# Mutating a minibinder against dUTPase

The target is deoxyuridine 5'-triphosphate nucleotidohydrolase, or dUTPase.

Target sequence: MAIVKVINKSKNNLPQYETIGSAGMDVRADIAENMELAPMQRALVPTGLFVEIPQGYEMQVRPRSGLAIKKGITLVNSPGTIDSDYRGEIKVIVINLSTESQIVEPAERIAQLVVAKYEKVEWESSEALAESDRGAGGFGSTGKN

Starting binder sequence: NTLTREDFDRLLREVLEALDRWGEAYDANGEDDDAPAVAAAHREFERAKDELLDRYFAWLASQ

The predicted pose of the binder on its target:
Amino acid sequence: MAIVKVINKSKNNLPQYETIGSAGMDVRADIAENMELAPMQRALVPTGLFVEIPQGYEMQVRPRSGLAIKKGITLVNSPGTIDSDYRGEIKVIVINLSTESQIVEPAERIAQLVVAKYEKVEWESSEALAESDRGAGGFGSTGKN
Amino acid sequence: NTLTREDFDRLLREVLEALDRWGEAYDANGEDDDAPAVAAAHREFERAKDELLDRYFAWLASQ
């Protein structure tokens, strides 16, 4: 379990995991009134959340399936990445891909936040690699360089 | 940075069709994002969206 310090400047409750098996938490819009998006219009939606992500972790911002399917509202950058040294407000860039005007309401769940651990790489130069059953074949195993 | 009206309409149609397929898979699989069919449809939507937005934003920047 990662401990993330948070400052919440919104009137919304902190994001929570819906079930014990959930990998992410829905984050809500921190806006005072309805935000209308015309077709192809994008907007930067504040969340009122400021986080300190511990080193070795990243936070991803992912679209909500329900918002995309029901309103055609999705994220411009998917997934977005919040690095461990970022201290600014979490903001979500949304776009309306439907053919009609859509509304983002105050406190509406607009994205999913996922915290994931990552490994940093330290290169070890080599003249040979160990053999494997797959060798240089298979999906995604293109020759280096 | 060329994006004809026909290109935009085609790319947007492809996005909307992928969105429909994603919604159908989502509904058919109990709204389970992790179901293989739902995850696959979601990835197809994201690919179509990325192509549309890459072309569209490049065109906007050139105006």

Every structure and every effect on binding described here comes from computer prediction, not from measurement.

## E46M

Does E46M improve predicted binding? No, it is a large regression. The glutamate, on the binder's second helix, only grazes the target's P63, T74 and S78. Methionine settles against P63 and S78, and the binder's K49 and L53 pick up contacts with the target's T74 and I95. These added contacts leave the drop unexplained, and the starting sequence remains the working design.

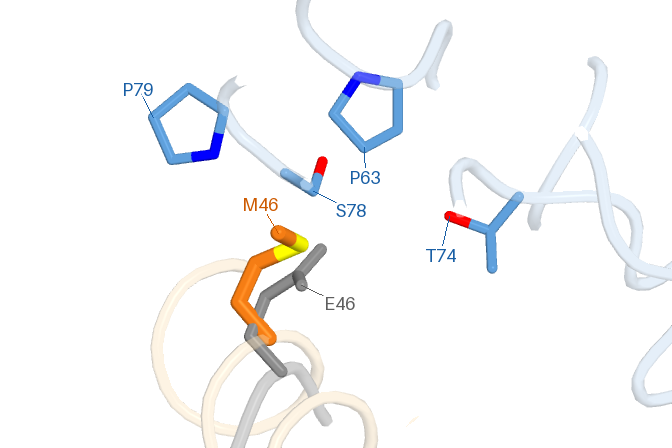
E46M beside the target's P63, T74, S78 and P79, with the old side chain gray, the new one orange and target residues blue. These views use one predicted model apiece and draw its polar contacts as dashes; some don't hold up in repeat predictions, and the text doesn't count them.

## Y26W

Would Y26W make a stronger or a weaker binder? Stronger, by prediction. The tyrosine, on the binder's first helix, rests against S65 and I69 in a target helix. Tryptophan keeps both and also reaches G66 and K70. Its broader ring probably covers more of that helix, where glycine's lack of a side chain leaves room for a flat surface to approach. Y26W joins the working design.

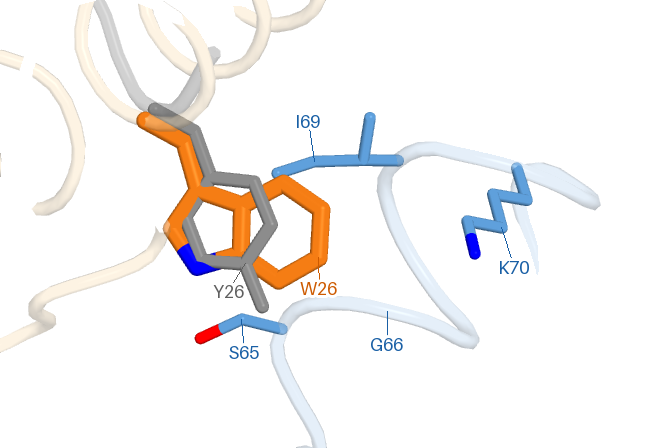
Y26W with the target's S65, G66, I69 and K70.

## W22Q

Does W22Q help or harm predicted binding? It harms it badly. One helical turn from position 26, the binder's W22 lies against the target's S65, A68 and I69. Glutamine gives up that packing for a hydrogen bond to S65. A flexible polar side chain seems a poor substitute for a large ring on the nonpolar alanine and isoleucine, and W22 stays.

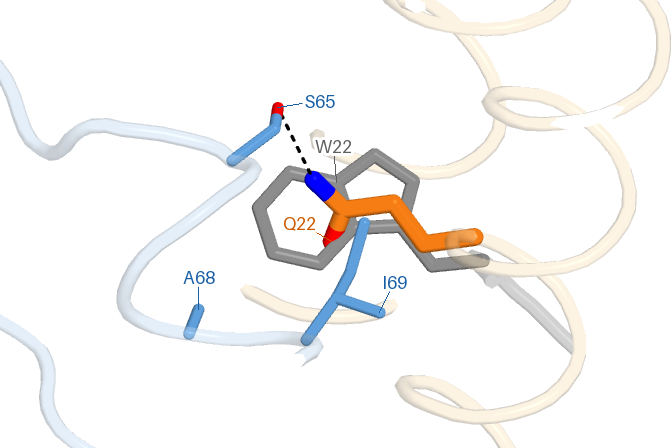
W22Q with the target's S65, A68 and I69.

## D34R

Is D34R an improvement? No, predicted binding is neither better nor worse. The aspartate sits in the binder's loop with no lasting hold on the target, while the longer arginine hydrogen-bonds to the backbone of the target's G21. An exposed bond like this may gain little over bonding to water. The mutation is not kept.

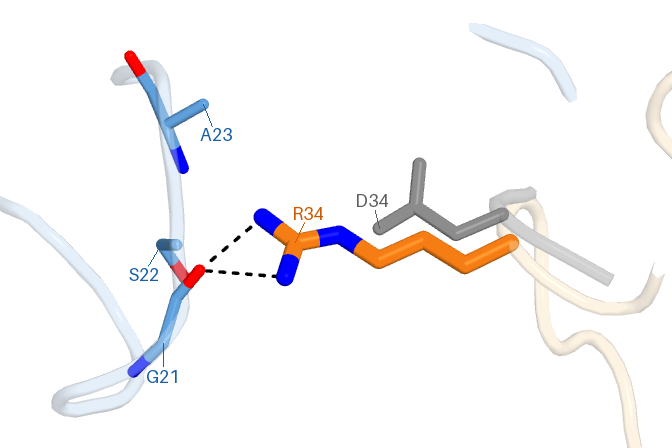
D34R near the target's G21, S22 and A23.

## L52V

Is the L52V variant a stronger or a weaker candidate? Weaker, the prediction says. Leucine, on the second helix, just brushes the target's L97, and valine has no stable target contact, although the neighboring L53 packs against the target's I95. So little contact is lost that the cause is uncertain. The smaller side chain may support the binder's own packing less well. L52 stays.

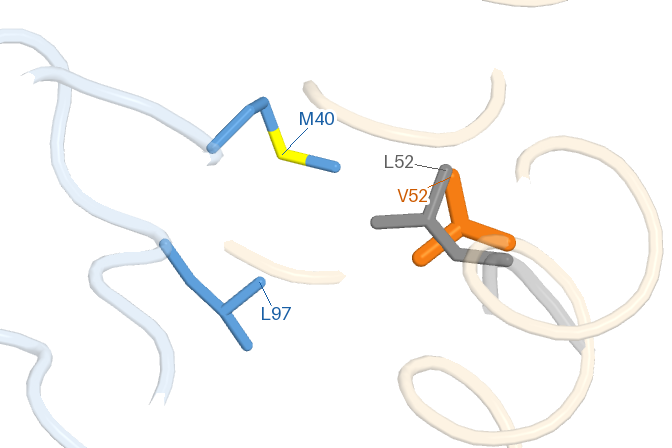
L52V with the target's M40 and L97.

## G23Y

Does G23Y help or hurt? It hurts predicted binding severely. The glycine, on the first helix, has only a glancing contact with the target's I69. Tyrosine packs against I69, and the binder's K49 and L53 gain contacts with the target's T74 and I95. But the binder's W26 loses S65, G66 and K70, which suggests that the new ring crowds the tryptophan off the target helix. Glycine is retained.

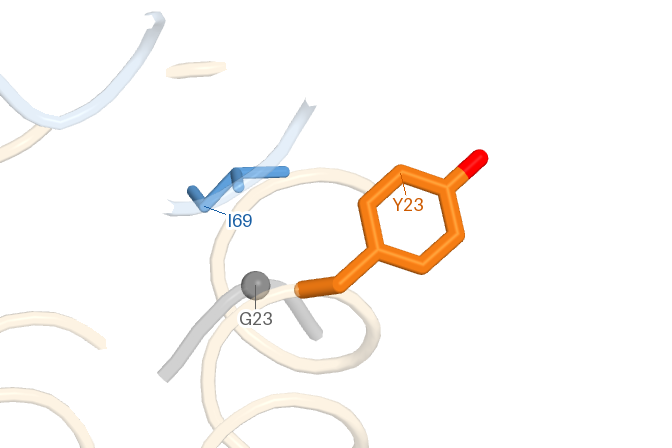
G23Y beside the target's I69.

## R47Y

Does R47Y improve binding? No, the prediction is essentially unchanged. Neither arginine nor tyrosine at this second-helix position keeps a contact with the target, so trading a charge for a ring probably has little to act on. The working design keeps R47.

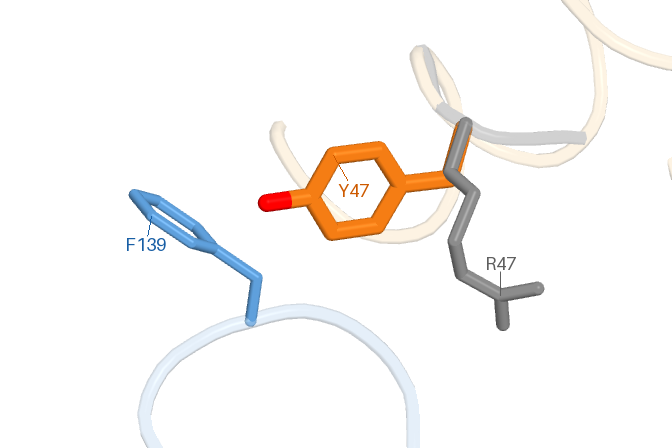
R47Y with the target's F139.

## L12H

Would L12H strengthen or weaken binding? It is predicted to strengthen it. Leucine, on the first helix, only skims L97 in a target loop. Histidine hydrogen-bonds to the backbone of that residue, and the binder's L52 now packs against the target's M40. A loop can leave backbone groups available for bonding, which suits histidine's ring nitrogens and offers nothing to a leucine side chain. That bond is a plausible source of the gain, and L12H joins Y26W in the working design.

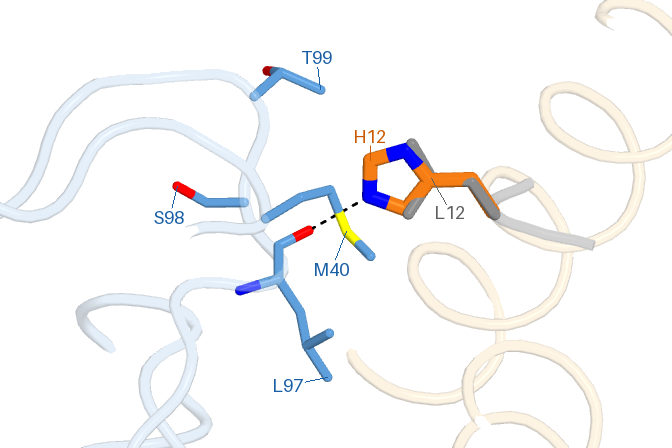
L12H with the target's M40, L97, S98 and T99.

## E31R

Does E31R help or harm predicted binding? Neither, really. The glutamate, in the binder's loop, makes no persistent target contact. Arginine brings a positive charge close to the target's K70, which is also positive. Surrounding water may soften the repulsion, but nothing is gained and E31 stays.

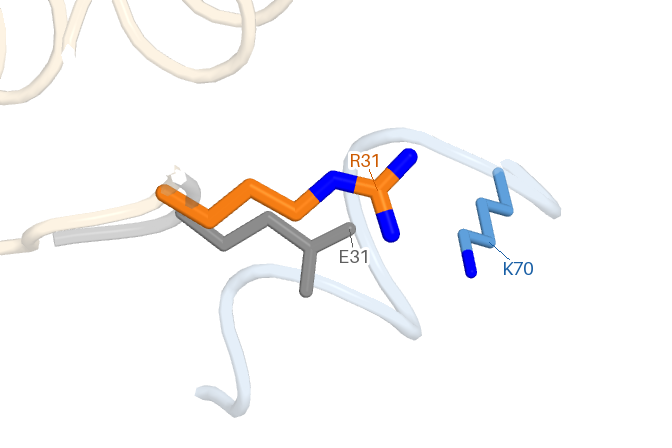
E31R near the target's K70.

## E14D

Is E14D an improvement? No, it comes out about level in the prediction. This first-helix residue is shortened but keeps its charge, and neither version engages the target. The binder's L19 loses contact with the target's A68, as does F45 with T74, apparently at little cost. The mutation is dropped.

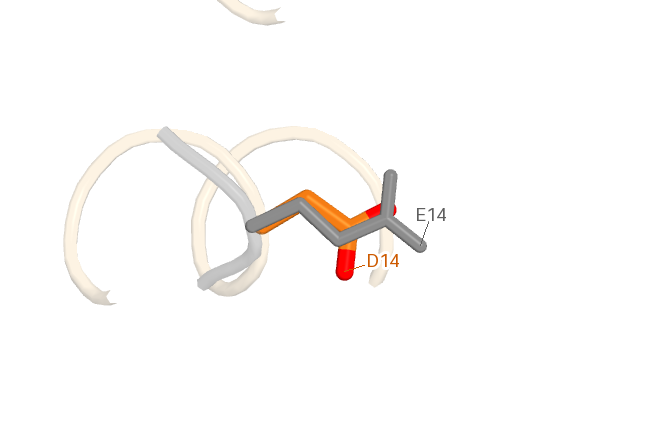
E14D, with no target residue close enough to draw.

## D32N

Would D32N give a stronger or a weaker binder? Neither, as it is predicted to be equivalent. Asparagine removes a negative charge from the binder's loop while keeping nearly the same shape. Neither residue has a regular partner on the target, which probably explains the indifference. D32 stays.

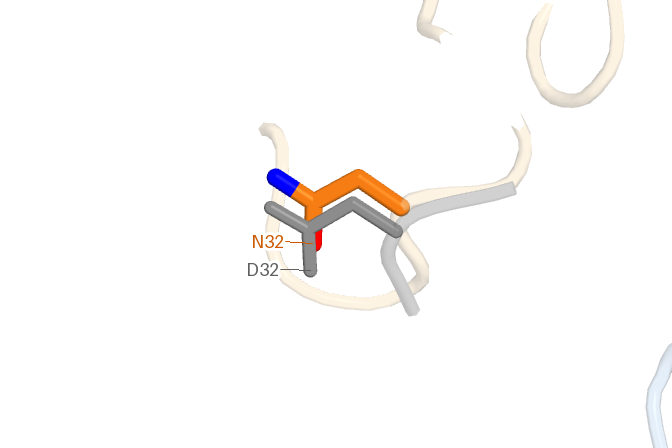
D32N, with no target residue near enough to show.

## F57L

Does F57L help or harm? Predicted binding hardly moves. Phenylalanine, late in the second helix, leans on the target's R42 and V76, and leucine holds only R42. Meanwhile, the binder's H12 gains a contact with the target's M40 and L52 loses one. A smaller hydrophobic side chain seems adequate here, but with no advantage to it, F57 remains.

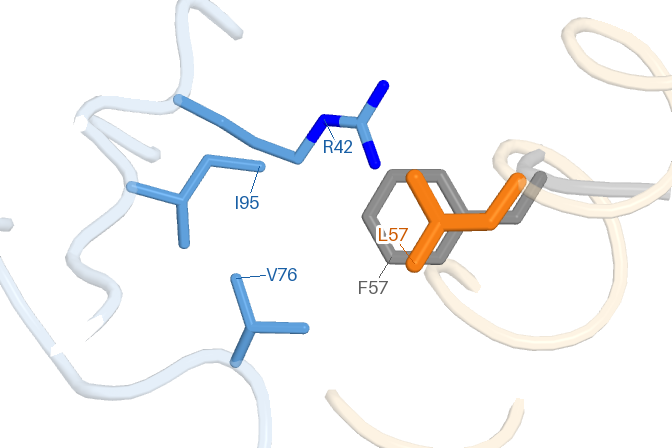
F57L with the target's R42, V76 and I95.

## L53Y

Does L53Y improve predicted binding? No, it is about even. By now this second-helix leucine packs against the target's I95. Tyrosine keeps I95, adds V76 and hydrogen-bonds to the backbone of L75. However, the binder's K49 loses its own bond to that backbone, F45 loses the target's T74 and L52 loses M40. The gains and losses appear to cancel, so L53 stays.

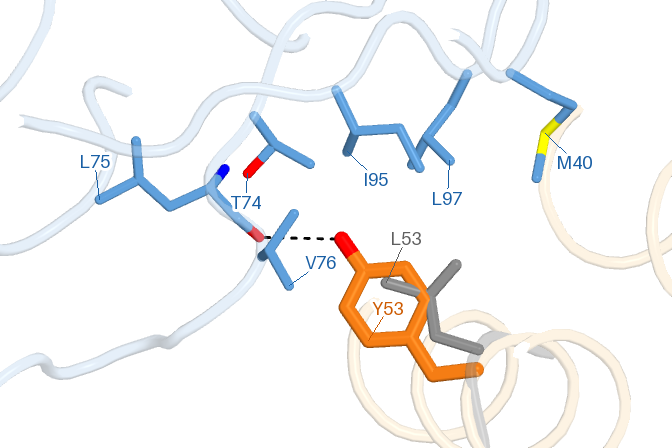
L53Y among the target's M40, T74, L75, V76, I95 and L97.

## L52I

Is the L52I variant stronger or weaker? Neither, according to the prediction. Leucine packs against the target's M40, while isoleucine only brushes it, and the binder's F57 gains a contact with the target's I95. Isoleucine branches near the backbone as valine does, yet retains leucine's size. Bulk may therefore matter more than shape here, though valine was tried before L12H. The mutation is not adopted.

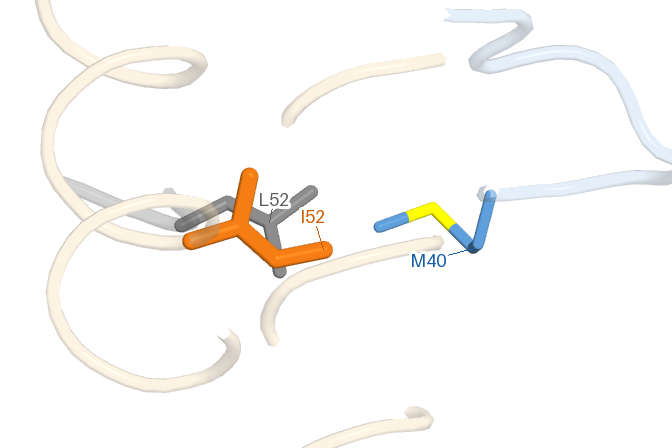
L52I beside the target's M40.

## L16M

Does L16M help or harm binding? It makes no real predicted difference. Leucine, on the first helix, lightly touches the target's L97, S98 and T99. The more flexible methionine fits closer against L97 and S98, but the binder's L52 slips off the target's M40. This looks like an even exchange, and L16 stays.

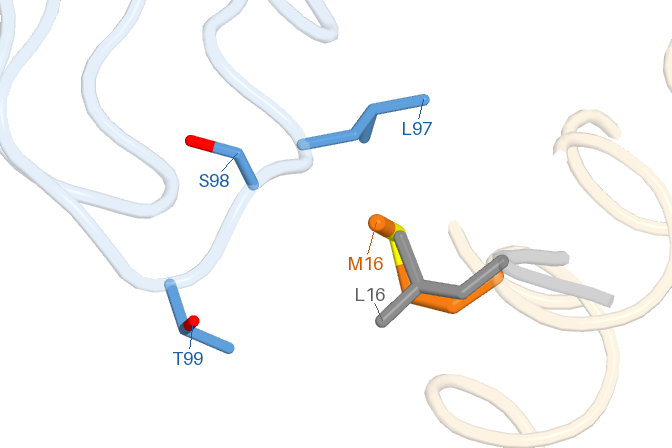
L16M with the target's L97, S98 and T99.

## K49Y

Is K49Y an improvement? No, it is a predicted regression. This second-helix lysine hydrogen-bonds to the backbone of the target's L75 and lies against L97. Tyrosine does both and adds packing on T74 and I95. Elsewhere, the binder's F45 loses T74, and H12 replaces L52 against the target's M40. The rigid ring may disturb its neighbors, or lysine's charged tip may be the better backbone partner, but the contacts do not settle it. K49 is retained.

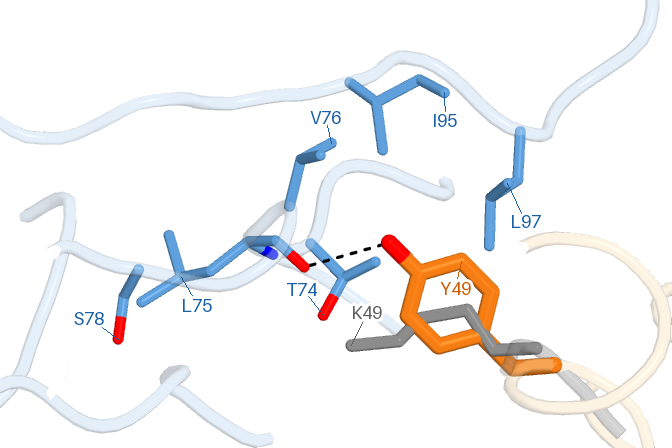
K49Y among the target's T74, L75, V76, S78, I95 and L97.

## W22I

Would W22I strengthen or weaken binding? It is predicted to weaken it greatly. Of tryptophan's target partners, S65, A68 and I69, isoleucine reaches only I69. The binder's L19 also loses I69 and F57 loses V76. New contacts from the binder's V15 to L97 and from H42 to S65, including a hydrogen bond, do not compensate. With both glutamine and isoleucine faring poorly, the position seems to need the ring's breadth, beyond simply being hydrophobic. W22 stays.

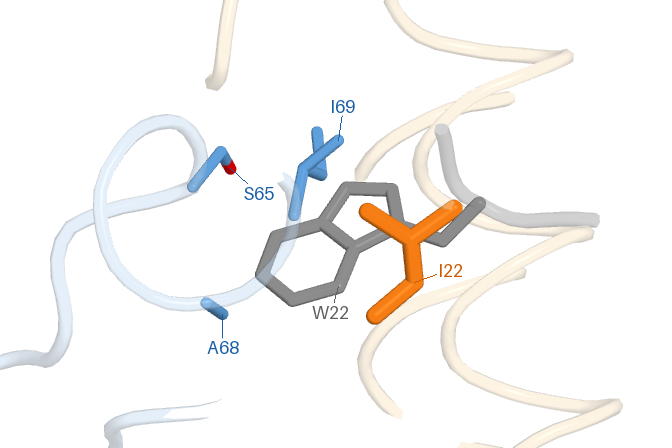
W22I with the target's S65, A68 and I69.

## W26R

Does W26R help or harm predicted binding? It harms it. Arginine still packs against the target's S65 and I69 and adds a hydrogen bond to S65, but gives up G66 and K70. The binder's L52 also loses the target's M40. Tyrosine missed G66 and K70 as well, so tryptophan's wider coverage is the likely advantage, and arginine's charge may sit poorly near K70. W26 stays.

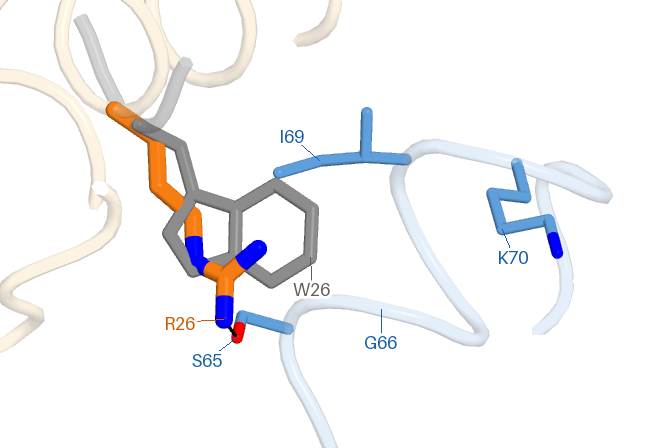
W26R with the target's S65, G66, I69 and K70.

## F45I

Does F45I improve predicted binding? No, it sets it back a long way. Phenylalanine reaches from the second helix to the target's T74 and L97, and isoleucine holds neither. The binder's V15 picks up L97, but L19 loses the target's A68 and I69. The ring probably both fills this part of the interface and helps position the first helix. F45 is kept.

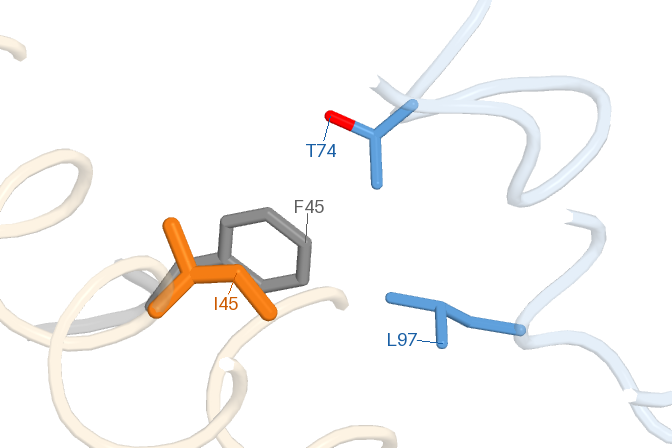
F45I with the target's T74 and L97.

## The resulting design

The best design carries L12H+Y26W. It is predicted to bind far better than the starting sequence, and its interface is modelled with confidence.

Final binder sequence: NTLTREDFDRLHREVLEALDRWGEAWDANGEDDDAPAVAAAHREFERAKDELLDRYFAWLASQ

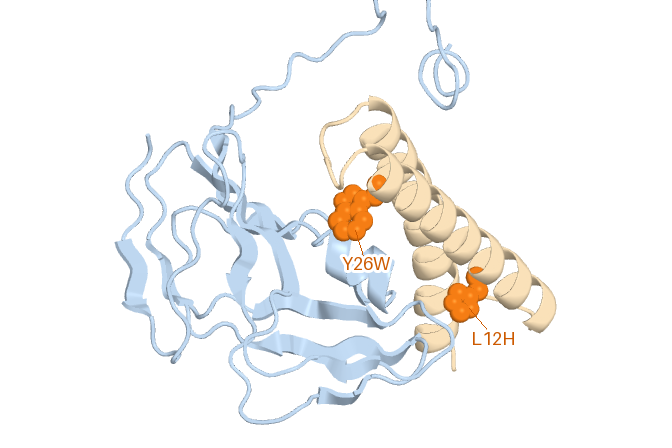
The final complex, with the target pale blue, the binder pale orange and the side chains that differ from the start as orange spheres.

## What this target wants from a binder

The predictions favor broad aromatic cover on the target helix from S65 to K70. The binder's W22 and W26 supply it, with L19 alongside and D33 hydrogen-bonding to S65. Glycine at binder position 23 appears to leave the room that W26 needs.

Around the target's T74, L75 and L97, the predictions favor phenylalanine at binder position 45, flanked by side chains that bond to the target's backbone: lysine at 49 for L75 and histidine at 12 for L97. The binder's F8, L52 and Y56 cover the target's M40, while L53 meets I95 and F57 meets R42 and V76. Positions 52, 53 and 57 each tolerate another sizable hydrophobic or aromatic residue, though F8, L19, D33 and Y56 go untested.

The predictions argue against shrinking the rings at binder positions 22, 26 and 45, and against tyrosine at 23 or 49, methionine at 46 and valine at 52. The mutations tried at 14, 31, 32, 34 and 47 make little difference. Extra contacts alone are a poor guide here, since a new one often comes at the expense of another elsewhere in the modelled interface.